Target, a TfoX N-terminal domain-containing protein from Pseudolysinimonas: MTDAMSEFDKVVETLGPEVERRKMMGSPILMRDGKMVACLNGDLLAVKLGRNRPEHAEALKVPGAATWSPQPSRRGFTDWVGMPLAASGVWLDWVRTAIDLADEAALTAASKPAKPRTGKPGGGGGGGGI

Starting nanobody: QVQLVESGGSLVQPGGSLRLSCAASGRTDDSYPYGWFRQAPGKEREFVAAINWRIGLTNYADSAKGRFTLSRDNTKNTVYLQMNSLKPDDTAVYYCAAGDGSFRRTREKNVAYWGQGTQVTVSS

Modelled complex:
Amino acid sequence: MTDAMSEFDKVVETLGPEVERRKMMGSPILMRDGKMVACLNGDLLAVKLGRNRPEHAEALKVPGAATWSPQPSRRGFTDWVGMPLAASGVWLDWVRTAIDLADEAALTAASKPAKPRTGKPGGGGGGGGI
Amino acid sequence: QVQLVESGGSLVQPGGSLRLSCAASGRTDDSYPYGWFRQAPGKEREFVAAINWRIGLTNYADSAKGRFTLSRDNTKNTVYLQMNSLKPDDTAVYYCAAGDGSFRRTREKNVAYWGQGTQVTVSS
């Protein structure tokens, strides 16, 4: 018999030092360099993918997956996708995807010039090195 | 440990097509992403495309979108890069790569295994 914590623990063991395990409001969470990338809420593993990203749209095709938010009233407009225990066979892949997206965003932010508000010469937006 | 062997690099005309192959051997890892980088003369190696086997996510560099397609033959443990509408700017050594995690980050520091490379030359 498989339970959500057991499957989550397998993901955490495989990732090792790639993530830090913490708790938020009693739920286990995974952190990547200070950013939350995953949360186990009951039998649901939520992963942060960015609401306008193709990865987010692809994750929603996982059977039983749906948008998710730490605030239940905001689940329609979130960066997060929740995946049921029945999909635990792909939990590792999706957490790794969330880690990669978090790393990409951090590198893009670190390499961007200070963003001008008006009138300043603009550099290109994000996406350096792509 | 994984070994990667590329083949299929050739001289082709502009507008032509070419299919590169990368055969993987060694320990299998179902979450093991495969991909391609390339290095043109005098330039740094750049990401071209990658696929995650288990969830089917693909990622293509902007220069490859719409022209290049990744595919996989699980029975041969081989990844293919179909390159269409080739341009002189596509001239490069193409490297098969396999990462411990993902190639989405477009940085070669995340690649665990490299092939030896195969030369693609697009010229009249």

The site is a largely acidic, helical surface of the target. The binder's CDR2 sits by target E55, E58 and the stretch from G89 to W94, while CDR3 reaches toward target E55, D100, E104 and L107. Numbering runs sequentially along each chain, with no antibody scheme, and every substitution is in the binder. All structures and outcomes here are computed predictions, plausible but untested by experiment.

Round 1 changes S to T at position 31 in CDR1 and N to Y at position 52 in CDR2. S31 has no stable target contact, and N52 only grazes target D93. The pair is predicted to be strongly deleterious, with no reliable binding pose. A tyrosine ring may be too bulky beside D93, though neither substitution is tested alone.

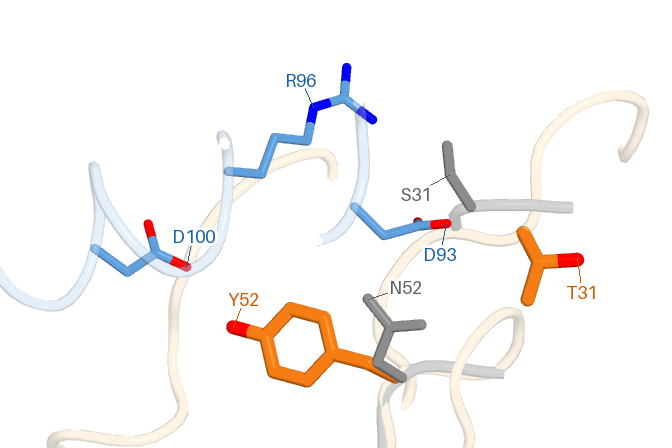
N to Y at position 52 and S to T at position 31, overlaid on the baseline pose near target D93, R96 and D100, with old side chains gray, new ones orange and target residues blue. Dashes in these pictures mark polar contacts in a single prediction; a bond that most other predictions lack is treated as absent in the text.

Round 2 makes L to I at position 57 in CDR2 and S to R at position 102 in CDR3. L57 rests against target E55 and E58, and S102 brushes target D100. The predicted effect is neutral, so the baseline stays. In a shifted pose, I57 keeps both contacts and adds target W94, R102 forms a salt bridge with target E18, and the binder's G101 backbone hydrogen-bonds to target R96. Binder R105 leaves target D100, so gains and losses may cancel.

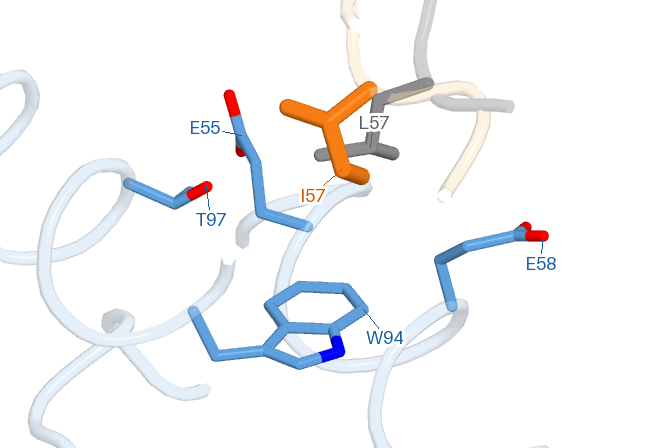
L to I at position 57, with target E55, E58, W94 and T97.

Round 3 combines L to P at position 57, R to V at position 104 and R to P at position 105. L57 lies against target E55 and E58, R104 forms salt bridges with target E55 and E104, and R105 touches target D100. This set is predicted to be highly deleterious. No convincing pose emerges, perhaps because CDR3 loses positive charge facing an acidic surface while the prolines constrain both loops.

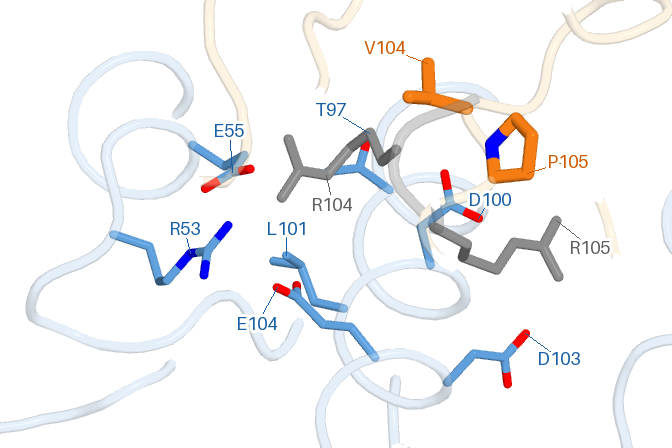
R to V at position 104 and R to P at position 105, with target residues including E55, D100 and E104.

Round 4 takes R to V at position 54, S to G at position 102 and R to F at position 104. R54 pairs with target D93 and hydrogen-bonds to the target G89 backbone, S102 skims target D100, and R104 bridges target E55 and E104. The prediction is severely deleterious, and the binder cannot be placed with confidence. Hydrophobic side chains cannot replace the arginines' salt bridges, which may explain the loss.

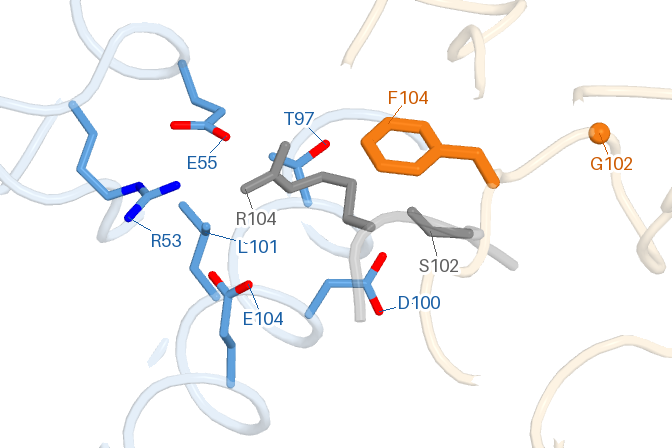
R to F at position 104 and S to G at position 102, overlaid on the baseline pose near target E55, D100 and E104.

Round 5 tries I to L at position 55 and R to I at position 104. I55 nestles against target V90, D93 and W94, while R104 pairs with target E55 and E104. Together they are predicted to be deleterious, leaving the pose uncertain. Losing R104's charge is again a plausible cause, but leucine's different branching could also fit poorly.

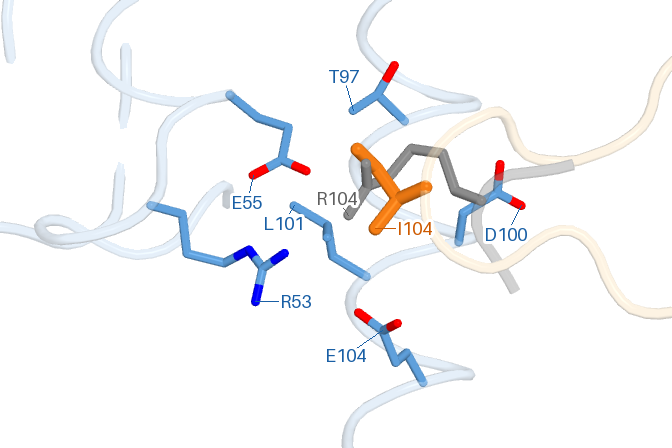
R to I at position 104, overlaid on the baseline pose near target R53, E55 and E104.

Round 6 is a single substitution, L to T at position 57, where leucine leans on target E55 and E58. It is predicted to be deleterious, and no dependable pose is found. Since isoleucine is accommodated in round 2, threonine's smaller size and polarity are likelier problems than its branching.

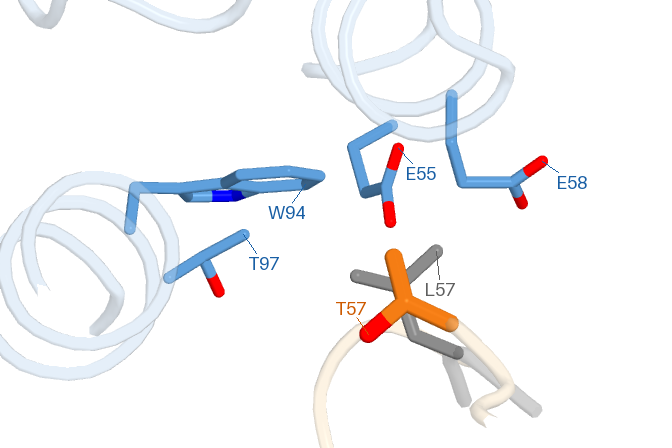
L to T at position 57, with target E55, E58, W94 and T97.

Round 7 introduces W to V at position 53, R to N at position 54 and R to K at position 107. W53 has no lasting target contact, R54 engages target G89 and D93, and R107 lies against target L107. The combination is predicted to be beneficial and becomes the baseline. The pose shifts, and binder N54 and N52 both hydrogen-bond to target D93, while V53 and K107 make no persistent contact. Binder R104 now touches target D100, and R105 pairs with target E18. A shorter side chain at 54 may let the loops settle differently, but the credit cannot be divided.

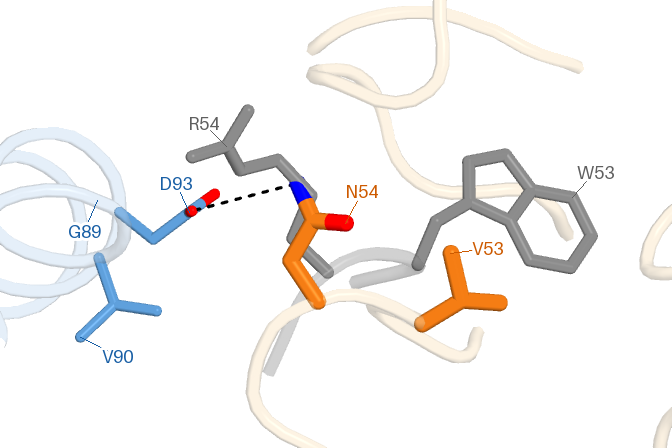
R to N at position 54 and W to V at position 53, with target G89, V90 and D93.

Round 8 makes N to H at position 54, I to Y at position 55 and F to H at position 103. N54 hydrogen-bonds to target D93, I55 covers target V90, D93 and W94, and F103 grazes target T97. A strongly deleterious effect is predicted, without a trustworthy pose. Adjacent rings in CDR2 may crowd a patch that suits smaller side chains.

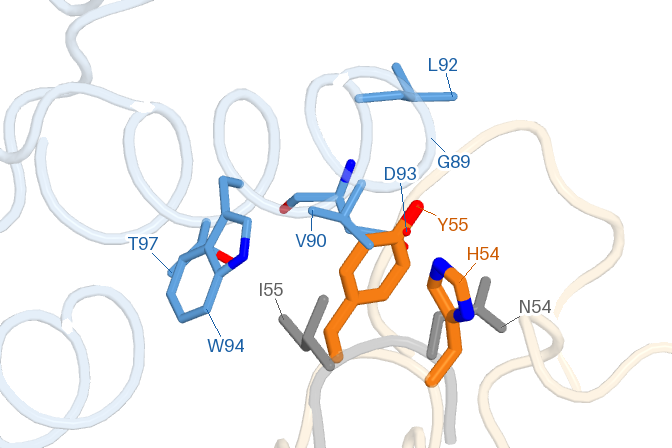
I to Y at position 55 and N to H at position 54, overlaid on the baseline pose near target V90, D93 and W94.

Round 9 changes Y to A at position 32, P to A at position 33 and D to N at position 100. None of these binder residues holds a steady contact with the target. The set is predicted to be beneficial and is carried forward. Binder N100 makes a backbone hydrogen bond to target R96, A32 lightly meets target D93, and A33 stays out of contact. Removing a negative charge near an acidic surface may help, as may trimming CDR1.

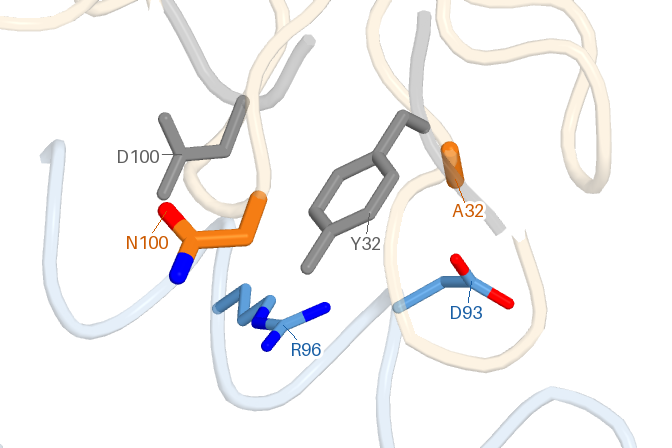
D to N at position 100 and Y to A at position 32, with target D93 and R96.

Round 10 brings L to F at position 57, G to K at position 101 and S to P at position 102. In the current baseline, L57 contacts target E55, E58 and W94, G101 brushes target R96, and S102 hydrogen-bonds to target D100. The result is predicted to be highly deleterious, and the pose becomes unreliable. Proline lacks serine's hydrogen-bond donors, lysine may be repelled by R96, and phenylalanine may be too large.

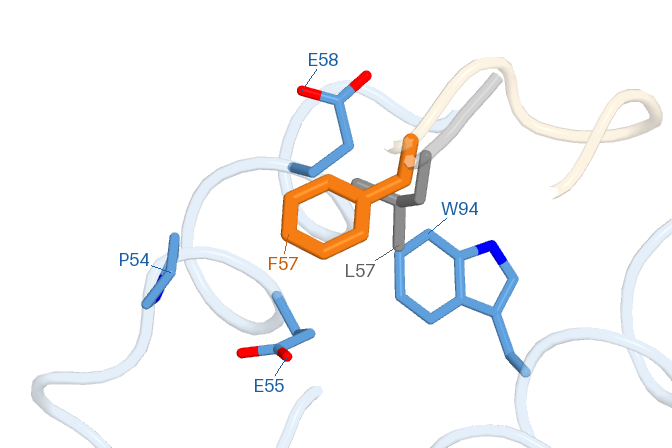
L to F at position 57, with target P54, E55, E58 and W94.

Round 11 pairs N to R at position 54 with L to N at position 57. N54 hydrogen-bonds to target D93, and L57 sits against target E55, E58 and W94. These are predicted to be strongly deleterious. R54 regains its salt bridge with D93, but N57 retains only W94. Binder R104 also loses contact with target L101, and R105 loses salt bridges to target E18 and D100. A small polar residue at 57 is suspect, as in round 6, though the arginine may also disturb the pose.

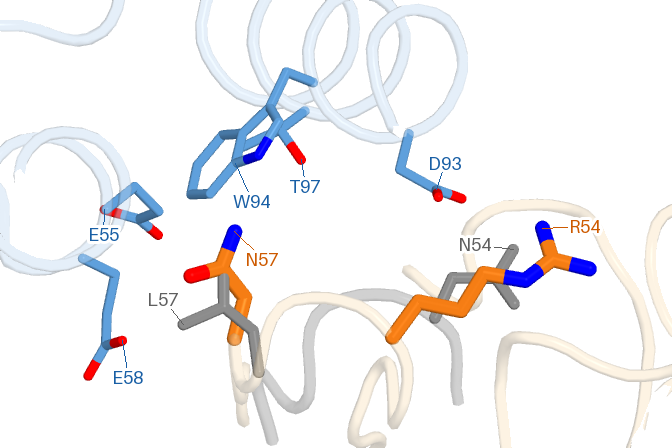
L to N at position 57 and N to R at position 54, with target E55, E58, D93 and W94.

Round 12 makes N to Q at position 54, G to A at position 101 and R to E at position 105. N54 bonds to target D93, G101 skims target R96, and R105 pairs with target E18 and D100, close to target R32. The predicted outcome is severely deleterious, with no credible pose. The charge reversal probably sets a carboxylate against acidic partners, although the other substitutions may contribute.

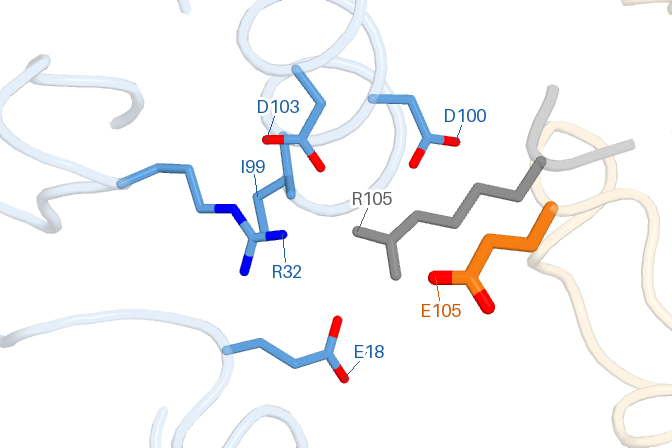
R to E at position 105, with target E18, R32, D100 and D103.

Round 13 tries N to W at position 100, G to D at position 101 and R to K at position 105. Binder N100 has its backbone bond to target R96, G101 grazes the same residue, and R105 bridges target E18 and D100. This combination is predicted to be deleterious. W100 has no stable contact, D101 sits near the like-charged target E18, and K105 only brushes target D100. Repulsion and lost salt bridges are the likely costs.

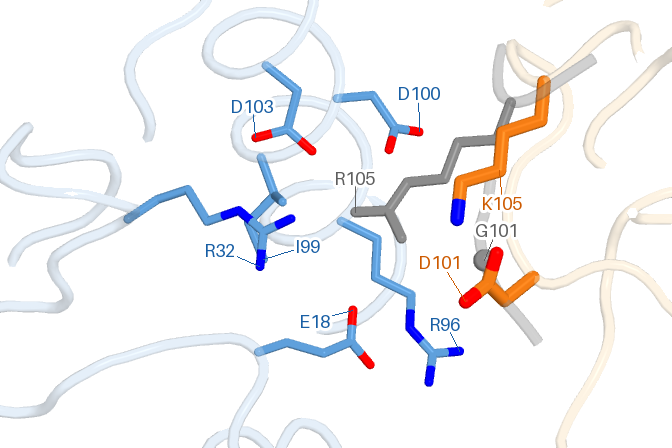
R to K at position 105 and G to D at position 101, with target E18, R96 and D100.

Round 14 changes G to A at position 99 and F to L at position 103. G99 makes no lasting target contact, and F103 just reaches target T97. The pair is predicted to be beneficial and joins the baseline. Neither new residue holds a contact, but binder T106 now meets target L107, and K107 pairs with target D100 despite nearing target R32. The binder gives up its contacts from N100 to target R96, R104 to target L101 and R105 to target E18. The gain seems indirect, perhaps through a reshaped CDR3.

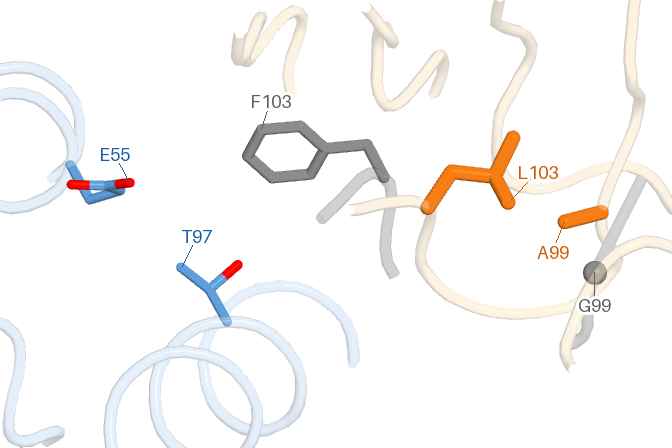
F to L at position 103 and G to A at position 99, with target E55 and T97.

Round 15 combines N to Y at position 52, T to I at position 106 and K to V at position 107. N52 hydrogen-bonds to target D93, T106 touches target L107, and K107 forms salt bridges with target D100 and D103. The prediction is strongly deleterious, and no reliable pose remains. Valine cannot keep those salt bridges, and tyrosine at 52 may be too bulky, as suggested in round 1.

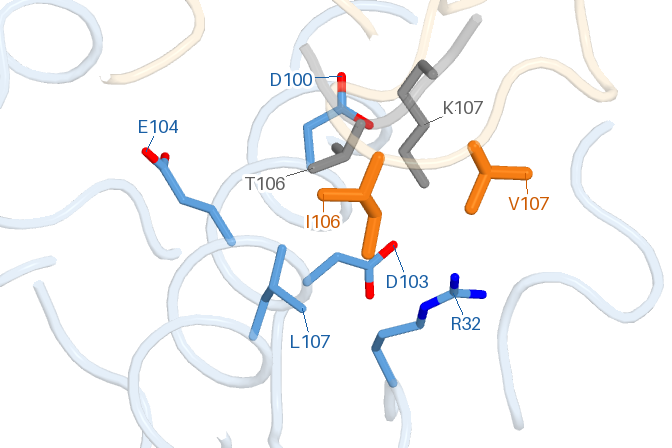
K to V at position 107 and T to I at position 106, with target D100, D103 and L107.

Round 16 makes S to V at position 31, where serine has no steady target contact. The substitution is predicted to be beneficial and is kept. V31 also stays clear of the target, while binder N54 gains a hydrogen bond to the target G89 backbone. Direct contacts do not explain the gain, so valine may act through loop shape.

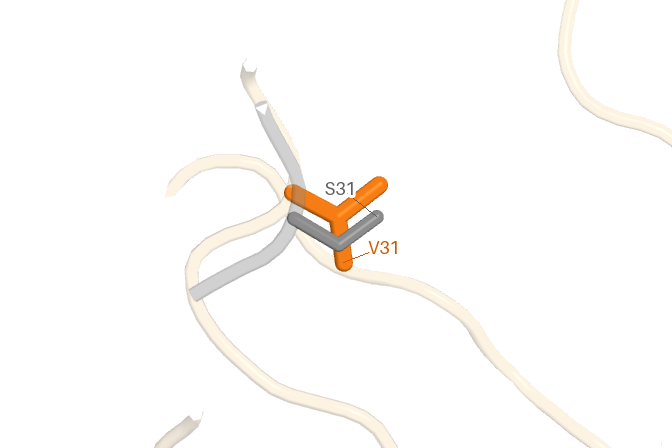
S to V at position 31, with no target residue close enough to be drawn.

The best design carries the substitutions from rounds 7, 9, 14 and 16. It is predicted to be far better than the start, with a confidently modelled interface.

Final nanobody: QVQLVESGGSLVQPGGSLRLSCAASGRTDDVAAYGWFRQAPGKEREFVAAINVNIGLTNYADSAKGRFTLSRDNTKNTVYLQMNSLKPDDTAVYYCAAANGSLRRTKEKNVAYWGQGTQVTVSS

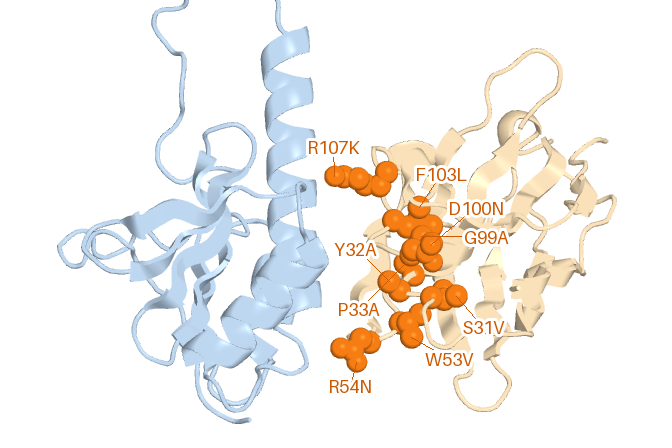
The final complex, with the target pale blue, the binder pale orange and side chains that differ from the start as orange spheres.

For this target, the predictions favor a compact CDR2 and a positively charged CDR3. In CDR2, small hydrogen-bonding side chains suit binder positions 52 and 54, where both asparagines engage target D93 and N54 also reaches the target G89 backbone. Positions 55 and 57 favor medium aliphatic side chains, with I55 against target V90 and W94, and L57 against target E55, E58 and W94. In CDR3, R104 pairs with target E55 and E104, K107 pairs with target D100 and D103, S102 hydrogen-bonds to target D100, and T106 rests on target L107. Nearby target R32 and R53 may limit how much more positive charge is useful.

The predictions disfavor rings in the contacting CDR2 positions, small polar residues at 57, hydrophobic replacements at 104 and 107, acids at 101 or 105, and prolines in the contact loops. Most of these warnings come from combined substitutions, and only threonine at 57 is isolated. Positions with little direct contact, such as 31, 99 and 103, are also worth varying, since modest aliphatic residues there accompany predicted gains.